Side-chain changes in a minibinder for phosphoglycerate mutase

A loop histidine, whose ring can both form hydrogen bonds and lie against other side chains, stands out in a patch of leucines, phenylalanines and arginines on the target, phosphoglycerate mutase from Actinomycetes. The binder is a helical miniprotein of 63 residues. All structures and binding outcomes described here are computed predictions, not measurements.

Target sequence: MSDTTVLLLRHGEVASHRGDVPVTQDGLLHARTVGRALAHRFEQPISLLYGGTRRTRETAEAIAAGIADPARVHGPLDSFALRNPDMYAAGTRVNMVSSPETLAEQVPGMTTEDAQANPWWTAFFSAPDRIGWWLGQSEPPGETAADLSARLTRFVVSIADPGPFTGRLVVGVTHSPLLRSLLLANTGQDVGEPRYVTGAHVTVTAERTLHVDAIDLLEPAT

Starting binder sequence: MTKEELIQELIDAVRDLSDDPEELLMIIHLYVYGVFDQNEKKMESLGVTFDDLRERVYEEFGD

Each round makes one mutation in the binder and compares the variant with the best design so far, which at first is the starting design.

Round 1. Where does the E23I variant land relative to the starting design? Result: Below it in predicted binding. The mutation replaces a negatively charged glutamate in the binder's second helix with a branched, nonpolar isoleucine. Neither design can be placed reliably on the target, so no contact explains the drop. The starting design stays.

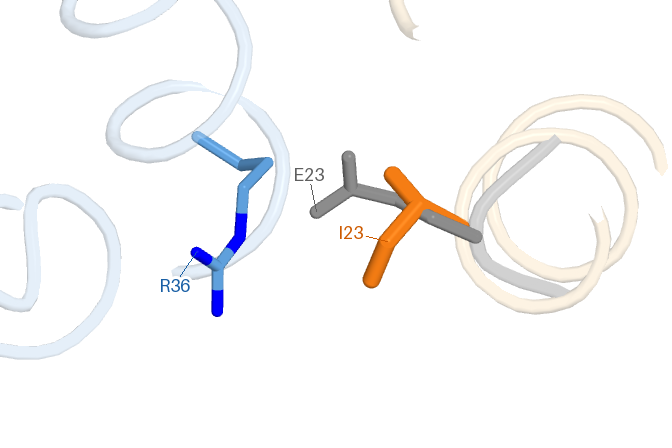
E23I is shown with the designs superposed, the old side chain in gray, the new one in orange and target residue R36 in blue. Here and below, any dashes link polar atoms that lie close in one sampled model; a bond that most other predictions lack is treated as absent in the text.

Round 2. True or false: compared with the best design so far, R54M changes binding very little. Result: False; predicted binding deteriorates. Methionine keeps a long, flexible side chain at this position in the fourth helix but lacks arginine's positive charge. The binding geometry is uncertain before and after, leaving the cause open. The binder keeps R54.

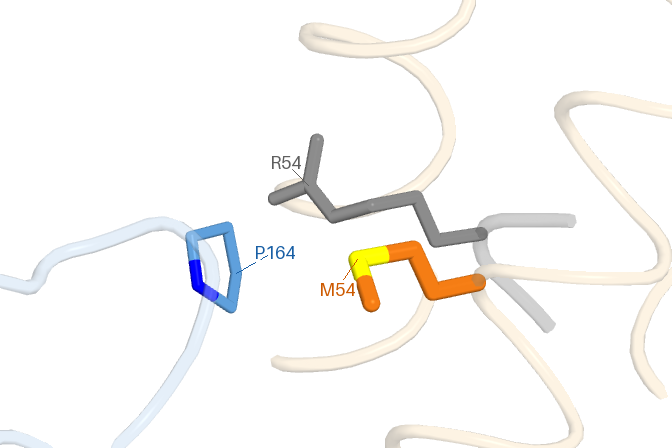
A close-up shows R54M with target residue P164.

Round 3. Could E23W cost the binder some of its grip on the target? Result: Yes, the modelled grip loosens. Tryptophan puts a bulky double ring on the second helix in place of an acidic group. With no dependable picture of either complex, the loss cannot be traced to a particular clash. The mutation is dropped.

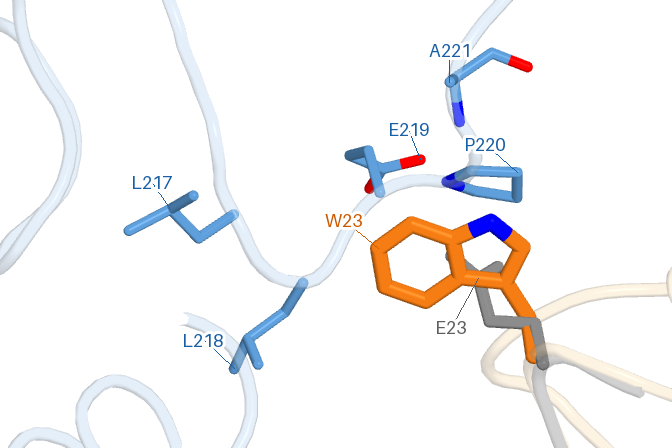
E23W appears in an overlay with target residues L217 through A221.

Round 4. If E23H were made, would binding to the target suffer? Result: Yes, binding is predicted to suffer. Histidine keeps this second-helix position polar and able to form hydrogen bonds, which suggests that polarity alone does not replace glutamate. Neither model is certain enough to identify a partner, and the binder retains E23.

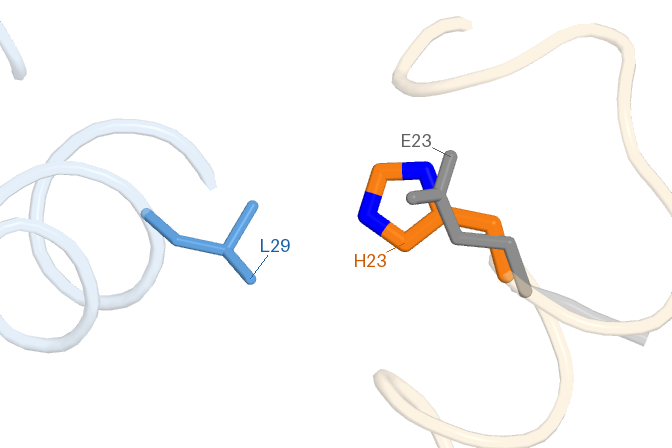
The superposed designs show E23H with target residue L29.

Round 5. Is H29Y favourable or unfavourable for binding? Result: Unfavourable, by prediction. A histidine in the second helix becomes a longer aromatic residue tipped with a hydroxyl. Where either ring would meet the target is unresolved in this comparison, and the starting design remains the best so far.

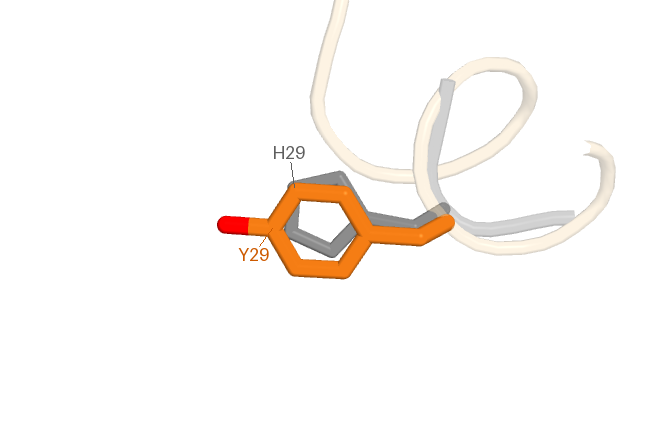
H29Y is shown in an overlay, with no target residue near enough to be drawn.

Round 6. Does Y33M strengthen binding to the target? Result: No, computed binding gets weaker. In the loop after the second helix, methionine preserves some hydrophobic character but gives up tyrosine's flat ring and hydroxyl. Neither design docks convincingly, so it is unclear which feature matters. The tyrosine stays.

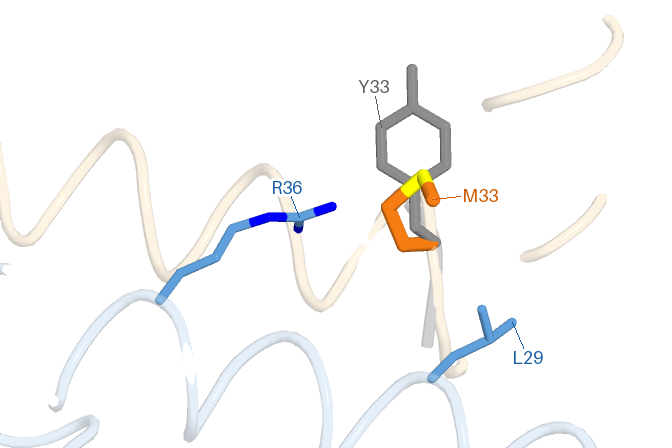
An overlay shows Y33M with target residues L29 and R36.

Round 7. Where does the E22Q variant land relative to the best design so far? Result: Below it, as modelled. Glutamine nearly matches glutamate in shape, so the main change to the second helix is one less negative charge. There are no trustworthy contacts to account for the effect, and the mutation is set aside.

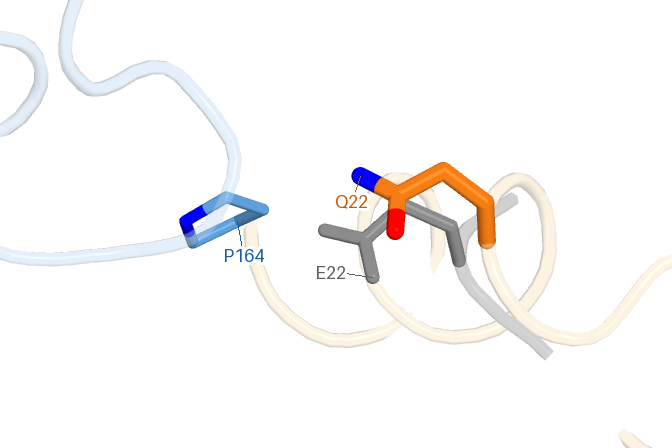
E22Q is drawn with target residue P164.

Round 8. True or false: compared with the best design so far, E23Q changes binding very little. Result: False; binding is expected to deteriorate. Even this conservative swap in the second helix falls short, as isoleucine, tryptophan and histidine do. All remove the negative charge, a plausible common cause, though the uncertain placement of these binders prevents a structural explanation. The starting design carries on.

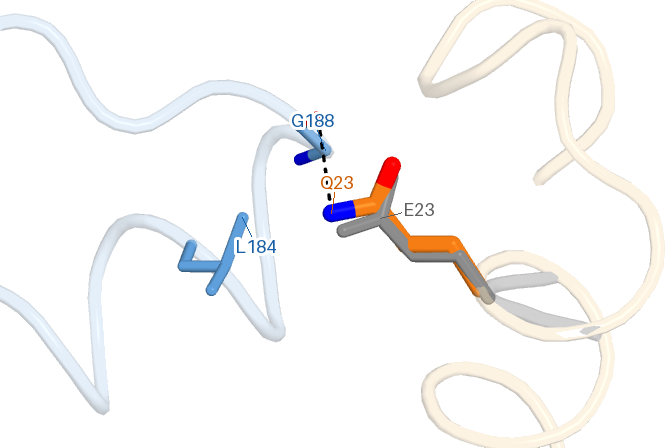
E23Q appears in an overlay with target residues L184 and G188.

Round 9. Could I27Y cost the binder some of its grip on the target? Result: No, the predicted grip tightens greatly. With isoleucine at this second-helix position, the binder has no well-defined place on the target. With tyrosine it gains one, and the new side chain rests against target L77. The longer, flatter residue probably reaches that loop leucine more easily and covers more of its nonpolar surface. In this arrangement, binder residues E23, M26 and L30 also meet the same leucine from successive turns of the helix. I27Y is carried forward.

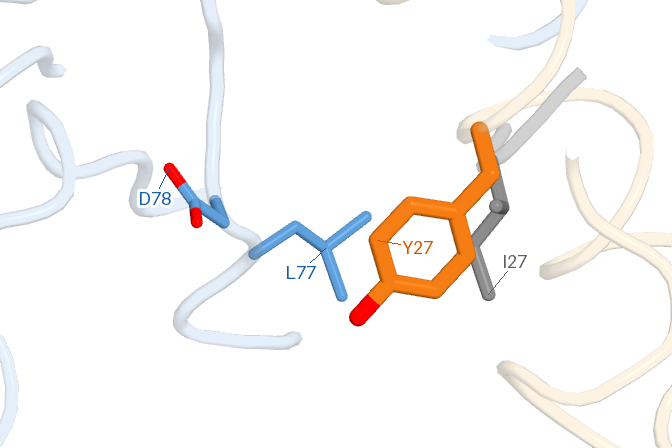
A close-up shows I27Y with target residues L77 and D78.

Round 10. If L30Y were made, would binding to the target suffer? Result: Yes, predicted binding suffers badly relative to the I27Y design. Binder L30 projects from the second helix into a largely hydrophobic cluster of target residues L49, L77, S79, F155 and F165. With tyrosine there, the binder no longer docks reliably. The ring may be too large for this space, and its hydroxyl may be costly to bury. Leucine stays.

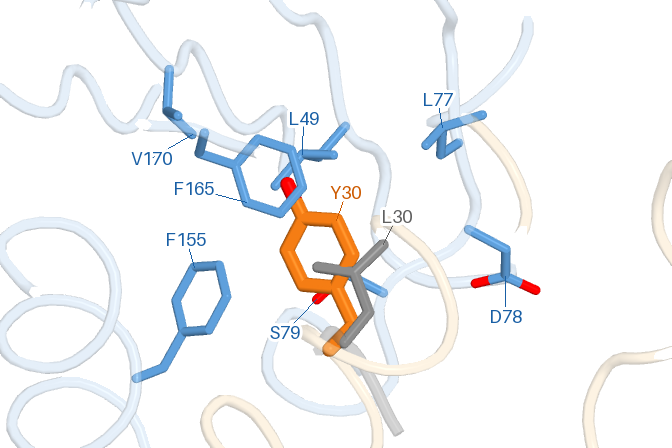
An overlay shows L30Y with target residues including L49, L77, S79, F155 and F165.

Round 11. Is L30F favourable or unfavourable for binding? Result: Strongly unfavourable in the prediction. Leucine's fit among target L49, L77, S79, F155 and F165 again gives way to an uncertain complex. Phenylalanine has no hydroxyl, so that group alone is unlikely to explain the tyrosine result. The simpler inference is that a rigid aromatic ring has the wrong size or shape for this spot. The I27Y design remains the best so far.

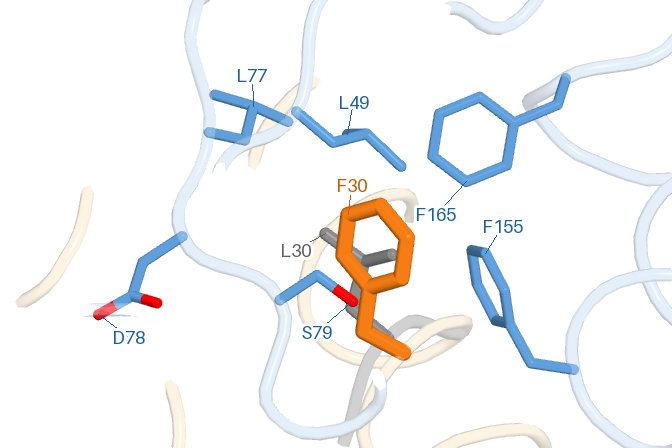
The superposed designs show L30F with target residues including L49, L77, F155 and F165.

Round 12. Does R54A strengthen binding to the target? Result: No, modelled binding gets much weaker. Binder R54, in the fourth helix, only grazes target P164, yet trimming it to alanine leaves the binder without a clear placement. So slight a contact does not explain so large a loss. Since methionine also fares worse, arginine may support the binder's own fold or charge balance. It is retained.

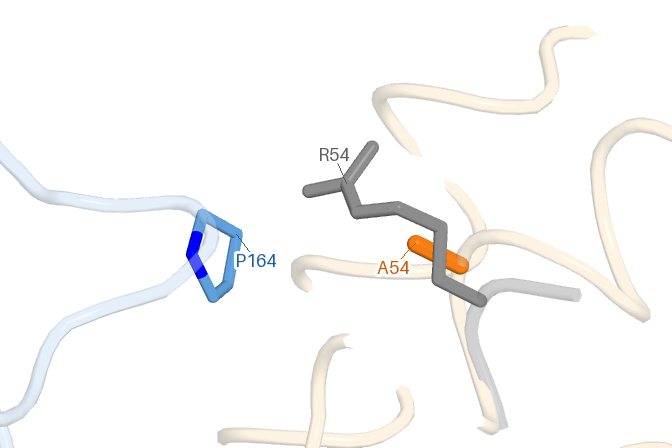
R54A is drawn with target residue P164.

Round 13. Where does E23I land relative to the best design so far, now that I27Y is present? Result: Far below it in predicted binding. Binder E23, early in the second helix, forms a hydrogen bond to target H74 and lies against both H74 and L77. The isoleucine variant has no settled binding geometry. Its side chain could offer nonpolar surface to the leucine but cannot hydrogen bond to the histidine, which may be part of the cost. Glutamate stays.

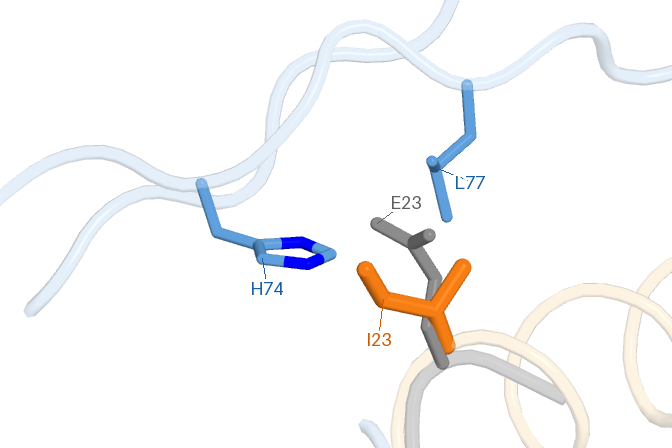
E23I appears in an overlay with target residues H74 and L77.

Round 14. True or false: compared with the best design so far, M26F changes binding very little. Result: False; computed binding deteriorates sharply. Binder M26, in the second helix, spans two target loops, touching H74 and L77 on one and P164 and F165 on the other. With phenylalanine, the interface becomes indeterminate. Both residues are hydrophobic, so shape is the likely difference: methionine can bend between neighbours where a broad ring may not fit. The mutation is dropped.

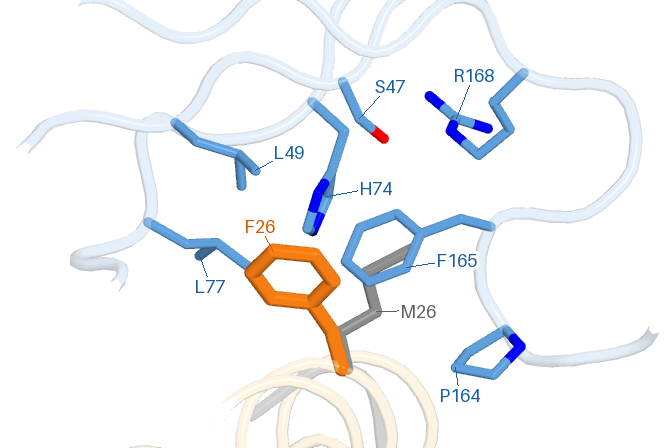
An overlay shows M26F with target residues including H74, L77, P164 and F165.

Round 15. Could F36D cost the binder some of its grip on the target? Result: No, the grip is predicted to become much tighter. Phenylalanine, in the loop after the second helix, makes only glancing contact with target R154. With aspartate, this position forms a backbone hydrogen bond to that arginine. The small, polar residue may let the loop settle closer while removing a poorly used hydrophobic ring. Its negative charge could also suit the positive arginine, although the modelled link is not a salt bridge. F36D is carried forward, making I27Y+F36D the best design so far.

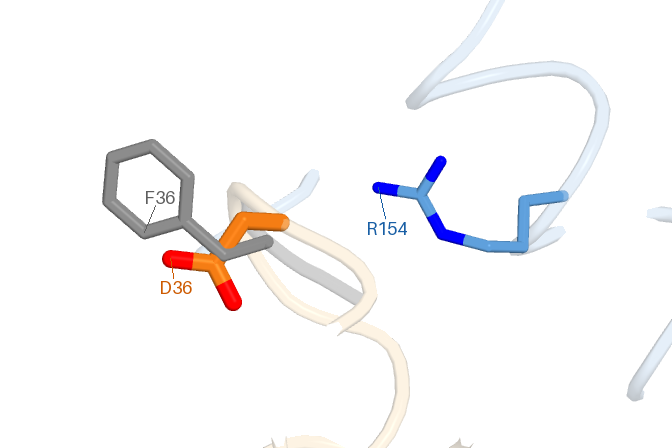
A close-up shows F36D with target residue R154.

Round 16. If E23Q were made in the I27Y+F36D design, would binding suffer? Result: Yes, it is expected to suffer severely. The second-helix glutamate still hydrogen bonds to target H74 and nestles against H74 and L77, whereas the glutamine variant cannot be positioned with confidence. Glutamine has similar reach and can form hydrogen bonds too, so the charged carboxylate seems to be what matters. That reading fits every replacement tried here. The binder keeps E23.

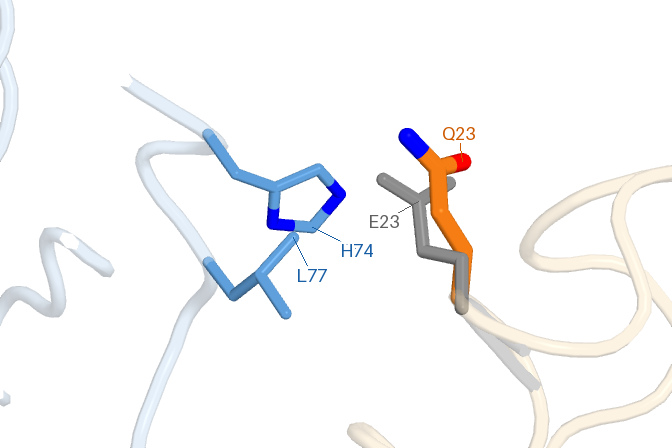
The superposed designs show E23Q with target residues H74 and L77.

Round 17. Is Y33Q favourable or unfavourable for binding? Result: Highly unfavourable, as computed. From its loop, binder Y33 leans on F155 and S158 in a target helix, and no dependable complex remains once it becomes glutamine. Polar glutamine here and nonpolar methionine in the starting design both do worse than tyrosine, suggesting that the aromatic ring is the useful feature beside the target's phenylalanine. Tyrosine is retained.

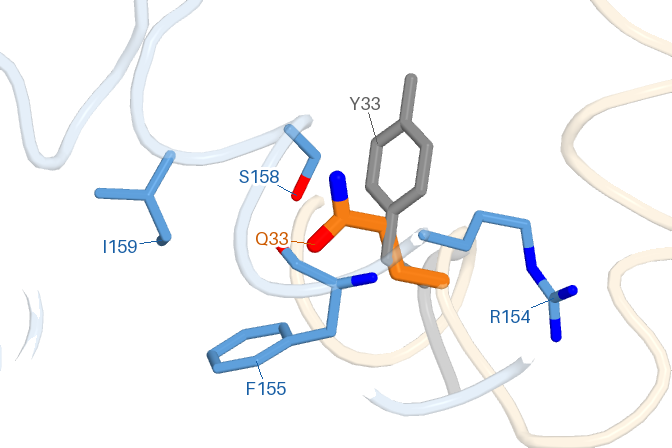
Y33Q appears in an overlay with target residues R154, F155, S158 and I159.

Round 18. Does L30N strengthen binding to the target? Result: No, predicted binding gets far weaker. In the best design so far, this second-helix leucine sits among target L49, L77, F155 and F165, while the asparagine variant's position is unresolved. Asparagine branches much as leucine does, but its amide would probably shed water without finding good partners among these nonpolar side chains. It is also less suited to a helix. The mutation is not kept.

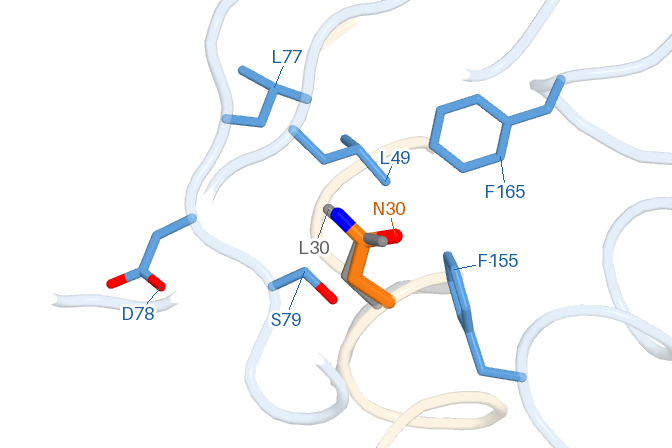
An overlay shows L30N with target residues including L49, L77, F155 and F165.

The best design overall is I27Y+F36D. It ranks far above the starting design in predicted binding, and its interface is modelled with confidence.

Final binder sequence: MTKEELIQELIDAVRDLSDDPEELLMYIHLYVYGVDDQNEKKMESLGVTFDDLRERVYEEFGD

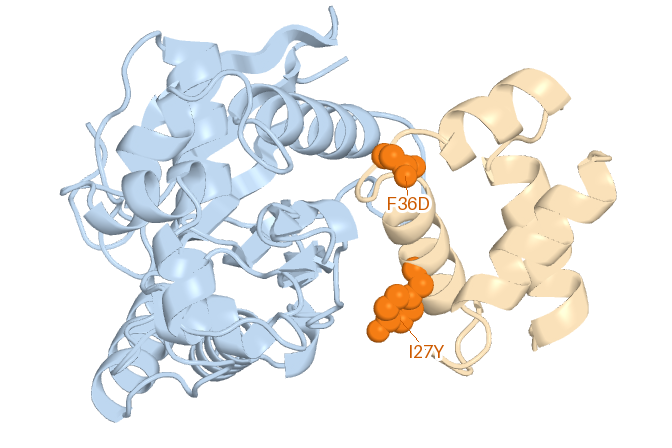
The whole final complex shows the target in pale blue and the binder in pale orange, with the I27Y and F36D side chains as orange spheres.

The predictions favour a binder that lays one helix across the target's hydrophobic patch of L49, L77, F155 and F165. At its centre, binder position 30 does best with leucine, nonpolar and moderate in size, and position 26 prefers flexible methionine to phenylalanine. Tyrosine at position 27 covers target L77, and glutamate at position 23 supplies the hydrogen bond to target H74. Binder H29, preferred over tyrosine in the starting design, hydrogen bonds to target S158 and touches P164 and F165 in the final model.

In the binder's following loop, the predictions favour aromatic tyrosine at position 33, against target F155 and S158, and small, acidic aspartate at position 36, beside target R154. Binder L25 meets target P164, binder Y31 and V35 meet target F80, and binder D37 meets target R154, although no mutation tests these positions.

The changes to avoid, by these predictions, are aromatic rings at binder positions 26 and 30, a polar amide at 30, loss of the ring at 33 and loss of the negative charge at 23. Binder E22 and R54 are also best kept, even though direct contacts do little to explain their value.